Researcher: The surface this binder covers runs from a few strands, across an acidic helix with exposed aromatic residues, to the neighbouring loops. It belongs to a HicB family antitoxin of a type II toxin-antitoxin system from Gammaproteobacteria.

The target sequence is: MNYPVMIERDGDAWMAYFPDLPEALTGGDSREEALAEARDALVTAFEFYFESNRPIPLPSAPAAGQELVMVPPNLWGKVLRLNTMIKNTQP

The starting minibinder, 93 residues long, is: SLITLEEFMDFVKYVIDLYREYGLSEEEMDRLAKQLKIKGVRLIRAAKNNKSQKRFIYKVIFLLAAYQRDGDKDELIDGLAEAYEEIEAVLRQ

The predicted pose of the binder on its target:
Amino acid sequence: MNYPVMIERDGDAWMAYFPDLPEALTGGDSREEALAEARDALVTAFEFYFESNRPIPLPSAPAAGQELVMVPPNLWGKVLRLNTMIKNTQP
Amino acid sequence: SLITLEEFMDFVKYVIDLYREYGLSEEEMDRLAKQLKIKGVRLIRAAKNNKSQKRFIYKVIFLLAAYQRDGDKDELIDGLAEAYEEIEAVLRQ
Repeated sequence: MNYPVMIERDGDAWMAYFPDLPEALTGGDSREEALAEARDALVTAFEFYFESNRPIPLPSAPAAGQELVMVPPNLWGKVLRLNTMIKNTQP
Repeated sequence: SLITLEEFMDFVKYVIDLYREYGLSEEEMDRLAKQLKIKGVRLIRAAKNNKSQKRFIYKVIFLLAAYQRDGDKDELIDGLAEAYEEIEAVLRQ
């Protein structure tokens, strides 16, 4: 499963943000570094969702100019289990 | 301009202490949250290879985004205090 990411220049740096996960805001000194940091930020944000037991937003289709960040398959399995578990504990 | 991890941590603690001692209006909390977010994003770029520092900064950004969605000042401050204690413990080692 893939999350779209927007990587944009911000002055002398590069910013990366996920439209579906604004919590995973990060950046780097080059486009390639910002993309690498975005992968790390995504995984780290998922860890925080797991710790707080909150459902993780599902990815949207990429818009023009957005790149894709793949979620590791084993981590994606955890995302689906978490979201299902939370749904099943609703009244 | 770049800030240090210590300066960022001091600002986090300042926001925590200010809210707990005096309270903050929605407007004032929103303003401080915006400042924290800007400082955090800038510090990530400087902390490239320090995993513990990056995790702390990412947690602060996560909490600020959750606050932006739900407006829950108490939850934000409790989360920030937890994150602050976690990074302090790491730095003591």

How do the two meet?

Modeller: The structures and binding effects here are a prediction model's plausible estimates, and none is measured. The binder's helix 3 lays Y58 and F62 against the target helix, with K54, R55 and R69 pairing with acidic target residues. Its helix 2 covers target A13, M15 and L25. Each trial makes a mutation in the baseline, meaning the best design so far.

Researcher: What does E75L do, in the binder's helix 4?

Modeller: Predicted affinity is about the same, so the baseline stays. Neither glutamate nor leucine holds a steady contact with the target in this design.

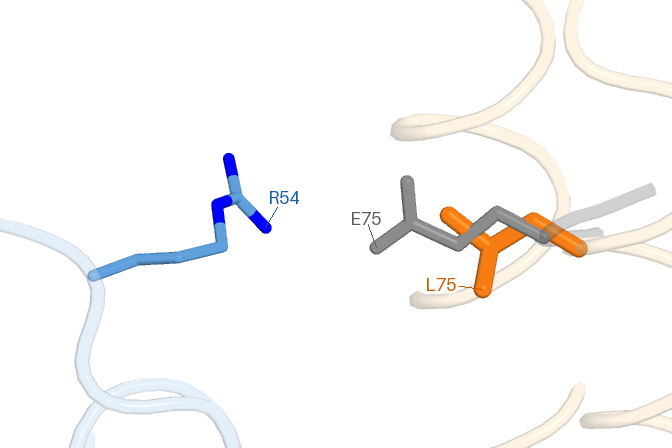
Binder mutation E75L near target R54, with the old side chain gray, the new one orange and the target's residues blue. The close-ups each come from a single predicted structure, whose polar contacts are dashed; the text follows the consensus of the predictions, so the two can differ.

Researcher: And R55V, in helix 3?

Modeller: Computed binding goes down, and arginine stays. It forms salt bridges with target E47 and E51 and lies against F48, whereas valine only grazes F48. A short, neutral side chain probably lacks both the reach and the charge for this acidic patch.

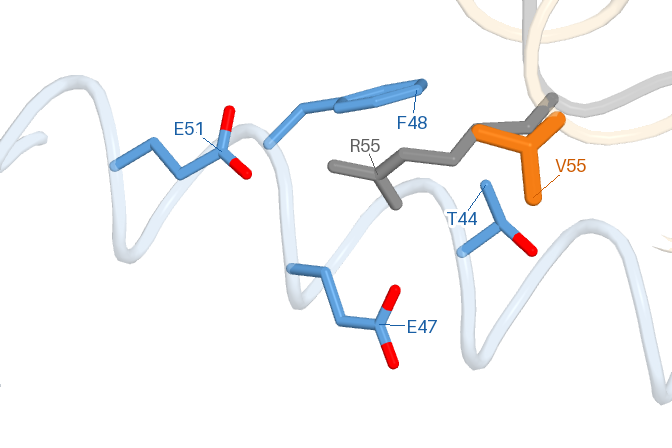
R55V with target T44, E47, F48 and E51.

Researcher: What about D70Q, further along that helix?

Modeller: The prediction hardly moves, and the mutation is left out. Neither residue engages the target steadily here. Binder Y58 picks up a contact with target D40, to no evident benefit.

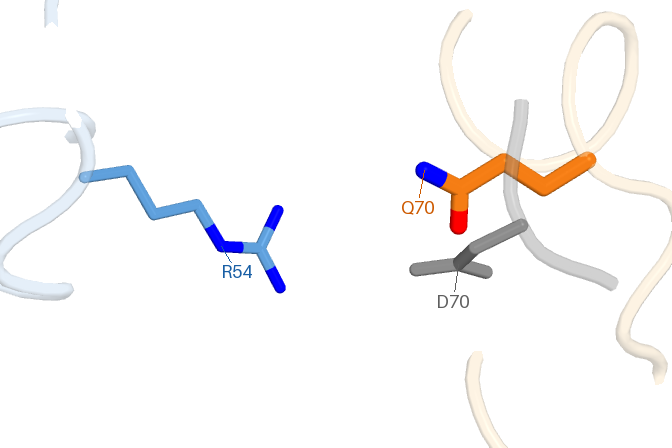
D70Q beside target R54.

Researcher: How does F62I fare, in the middle of helix 3?

Modeller: Predicted affinity falls sharply, so phenylalanine is kept. Its ring sits against target E23, F48 and Y49. With isoleucine the model cannot place the binder confidently, which leaves no new contacts to interpret. Both residues are hydrophobic, so the site seems to need the size or flat shape of the ring.

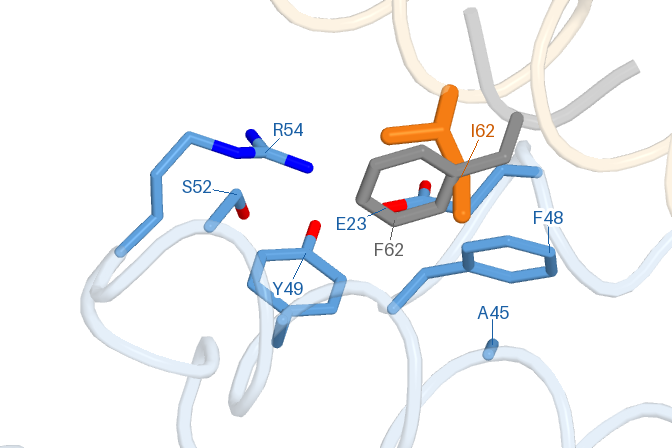
F62I among target E23, A45, F48, Y49, S52 and R54.

Researcher: One turn along, what happens with A65G?

Modeller: Computed binding goes up, and this becomes the baseline. Alanine rests against target E23, while glycine only brushes P22 and E23. Elsewhere, binder V41, I44 and I61 gain contacts with target T26, E37 and L25 respectively, while binder K48 and Y58 lose their packing against target E33 and F48. Glycine usually costs helix stability, but removing the methyl group may let the binder settle into a better fit.

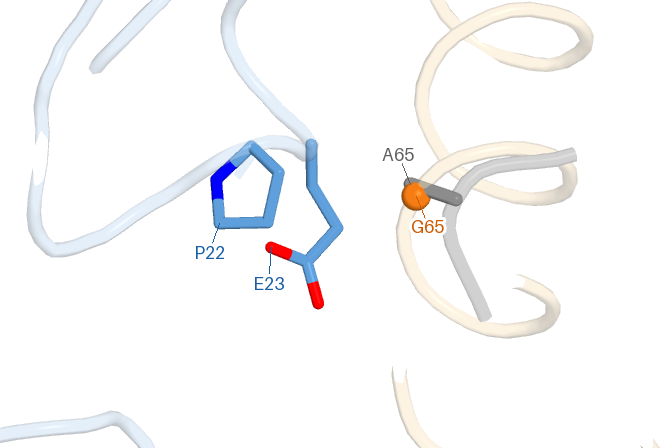
A65G opposite target P22 and E23.

Researcher: What follows from I57A, also in helix 3?

Modeller: The design is more likely to bind, by the model, so A57 joins G65 in the baseline. Neither side chain has a steady target contact. Binder R45 gains packing, a salt bridge and a backbone hydrogen bond with target D12, while binder I44 leaves target E37 and binder Y58 leaves target T26. The effect looks indirect, and the contacts do not establish its cause.

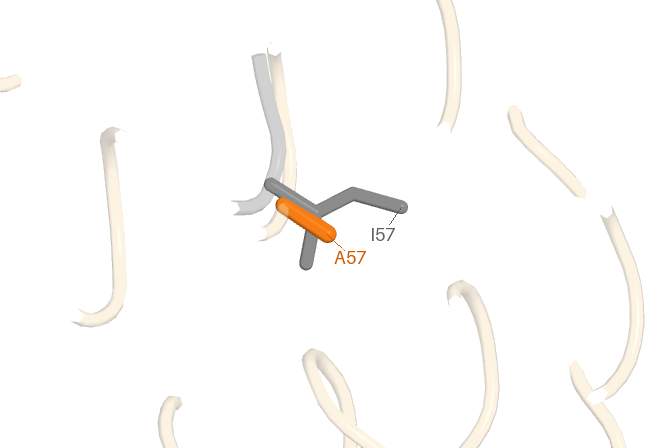
I57A, with no target residue close enough to draw.

Researcher: Back in helix 4, what about E75D?

Modeller: Computed binding holds level, and E75 stays. In the present baseline, that glutamate forms a salt bridge with target R54. The shorter aspartate loses it, which suggests the bridge contributes little.

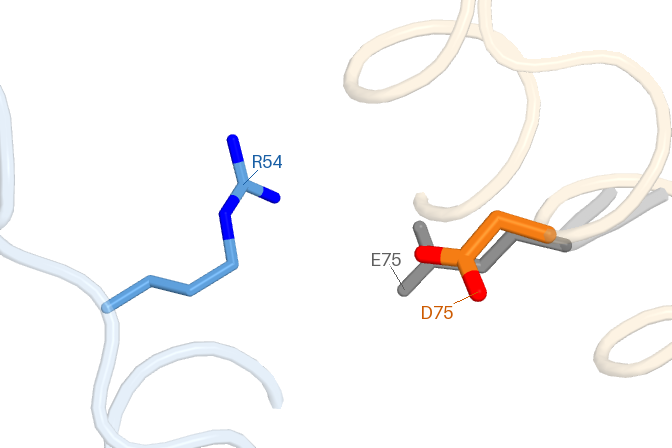
E75D near target R54.

Researcher: What does G65S do in helix 3?

Modeller: It makes the design far less likely to bind, by the model, and glycine remains. Serine hydrogen-bonds to the backbone of target P22 and presses against E23, both of which glycine only skims. But binder R45, I61 and F62 lose their packing against target D12, L25 and A45 respectively. With glycine ahead of both alanine and serine, the likely explanation is a lack of room beside this loop, which a new hydrogen bond cannot offset.

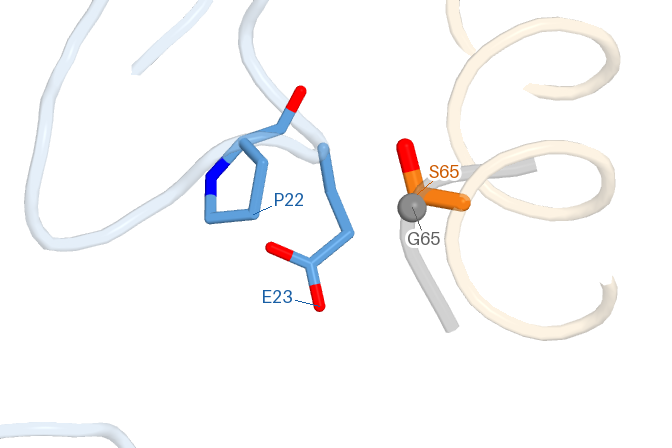
G65S facing target P22 and E23.

Researcher: And R69I, toward the end of helix 3?

Modeller: Predicted affinity falls, so the baseline is unchanged. Arginine lies along target P22 and E23, forms a salt bridge with E23, and hydrogen-bonds to Y49 and the backbone of D20. Isoleucine makes only glancing contact with target P22, E23 and R54, and binder R45 and Q68 lose their packing against target D12 and P22. The missing polar interactions probably account for much of the drop.

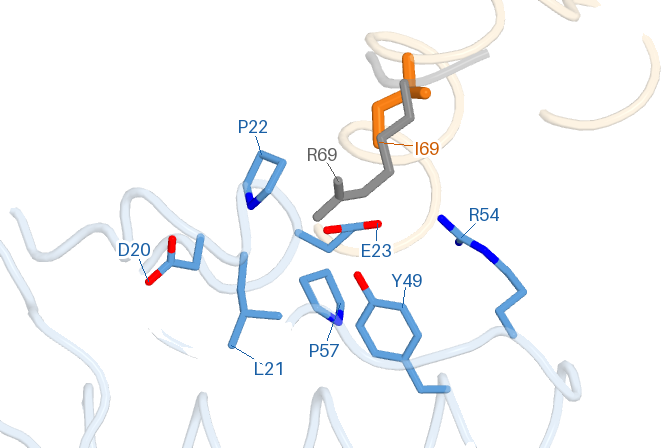
R69I with target D20, P22, E23, Y49 and R54 among the surrounding residues.

Researcher: Next door, how does Q68F turn out?

Modeller: Computed binding goes down, and glutamine is retained. It rests on target P22, whereas phenylalanine finds no steady partner. Binder R69 also loses its hydrogen bond to target D20, and binder R45 and F62 lose packing against target D12 and A45. Aromatic rings often stack well on proline, but here the bulk may disturb the wider fit.

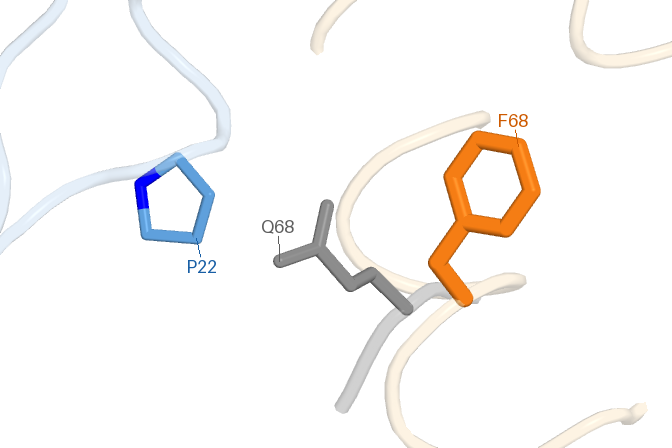
Q68F beside target P22.

Researcher: What about L63W, in the same helix?

Modeller: Predicted affinity rises, and W63 is carried forward with A57 and G65. Leucine has no steady target contact, but the larger tryptophan reaches target S52 and R54. Binder K59 gains a salt bridge with target E51 and binder F62 meets target R54, although binder R69 loses its hydrogen bond to target Y49. The broad ring plausibly helps by extending the covered surface past the end of the target helix.

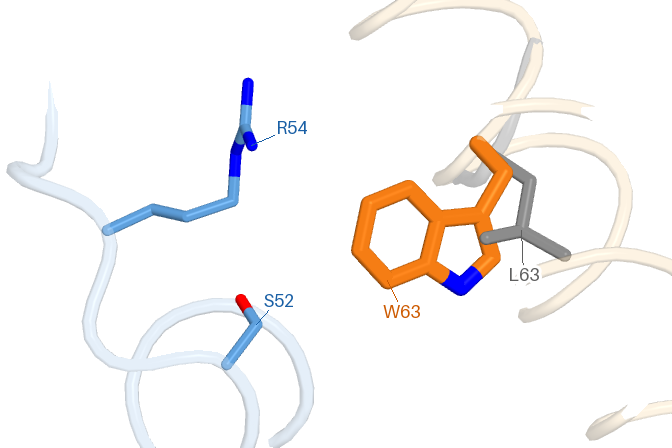
L63W with target S52 and R54.

Researcher: Does N49T, in the loop before helix 3, change anything?

Modeller: The design is about as likely to bind, by the model, and N49 stays. Neither residue contacts the target consistently. Binder Y58 loses its contact with target F48 at no apparent cost.

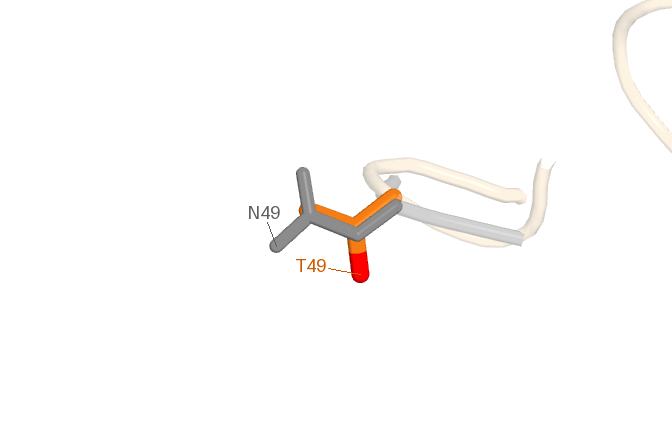
N49T, with no target residue near enough to show.

Researcher: And Q35E, in helix 2?

Modeller: Predicted affinity is essentially unchanged, as is the baseline. Neither side chain has a steady partner on the target, so the added charge is presumably too remote to matter.

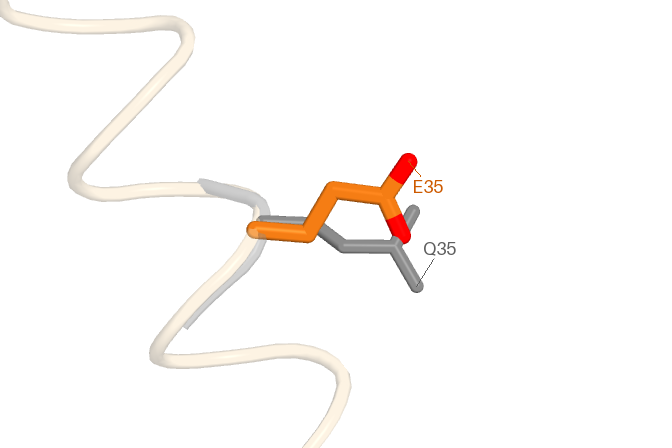
Q35E, with no target residue within drawing range.

Researcher: Later in helix 2, what does R45M do?

Modeller: Computed binding stays about level, and arginine is kept. It forms salt bridges with target D12 and D29, hydrogen-bonds to the D12 backbone and lies against D12, A13 and G28. Methionine gives up the polar links but covers target A13, G27 and G28. Binder R42 now pairs with target D12, while binder F62 loses touch with target A45. The nonpolar packing and the substitute bridge may make up for what is lost.

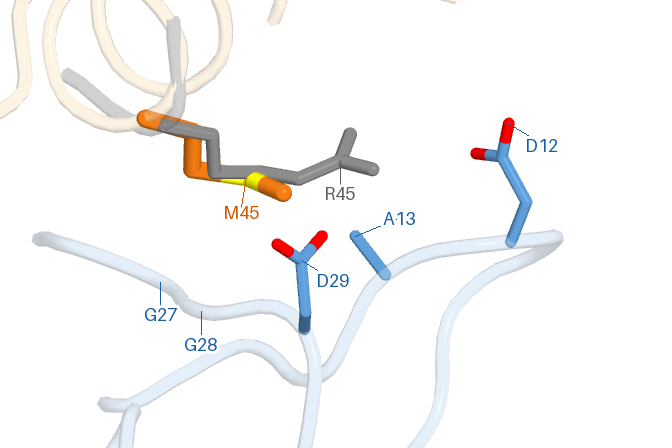
R45M with target D12, A13, G27, G28 and D29.

Researcher: How does Q68E do, in helix 3?

Modeller: There is no real shift in predicted affinity, so Q68 stays. Glutamate touches target P22 more lightly than glutamine does, and the other contacts hold. This suggests that phenylalanine's cost here comes more from disturbing other contacts than from leaving P22.

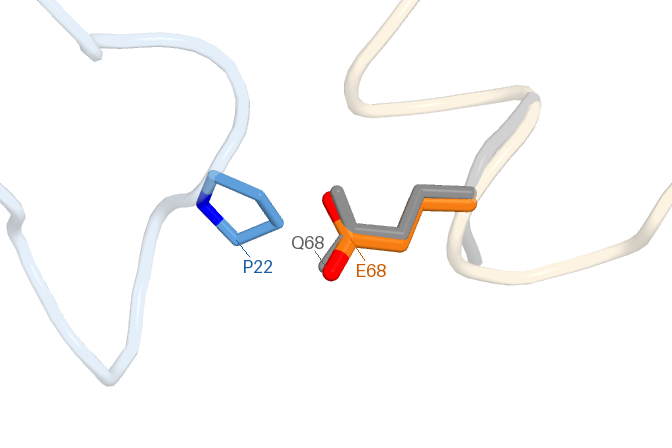
Q68E next to target P22.

Researcher: And R69V, beside it?

Modeller: The design is less likely to bind, by the model, and arginine stays. Valine only grazes target P22, losing arginine's contacts with E23 and the D20 backbone. Binder Y58 and Q68 also come away from target F48 and P22. As with isoleucine, a branched hydrophobic residue seems a poor substitute for a long, positive hydrogen-bond donor.

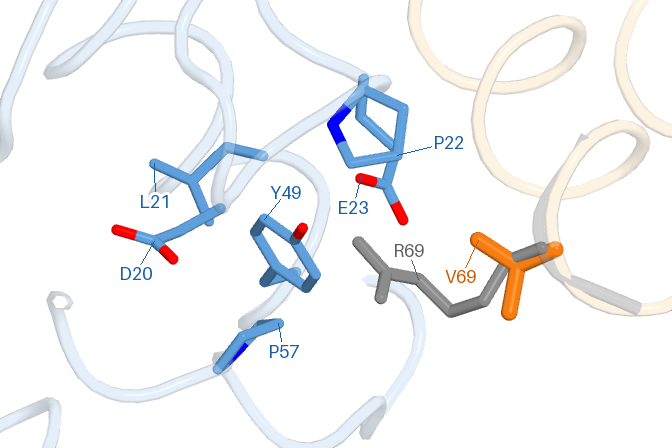
R69V with target D20, L21, P22, E23, Y49 and P57.

Researcher: Which design comes out best overall?

Modeller: The one carrying I57A/L63W/A65G, whose predicted affinity is far above that of the start.

Its sequence is: SLITLEEFMDFVKYVIDLYREYGLSEEEMDRLAKQLKIKGVRLIRAAKNNKSQKRFAYKVIFWLGAYQRDGDKDELIDGLAEAYEEIEAVLRQ

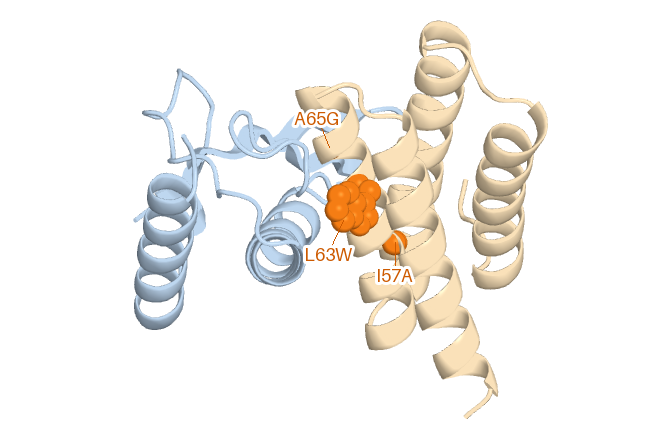
The whole final complex, with the target pale blue, the binder pale orange and the side chains that differ from the start as orange spheres.

Researcher: So what does this target want from a binder?

Modeller: The predictions favor a helix with an aromatic centre and long, positive side chains on either side. Binder F62 sits against target F48 and Y49, and binder W63 extends that patch to target S52 and R54. Binder R55 pairs with target E47 and E51, and binder R69 with target E23 and the D20 backbone. Binder K54 and Y58 also engage target E37 and D40, though no trial tests them.

The predictions also favor small residues at two binder positions: glycine at 65, facing the target loop, and alanine over isoleucine at 57, for less clear reasons. Position 45 accepts arginine or methionine, and 68 accepts glutamine or glutamate. They argue against isoleucine in place of the ring at 62, short hydrophobic residues at 55 or 69, phenylalanine at 68, and even a side chain as small as serine at 65, despite the hydrogen bond it adds.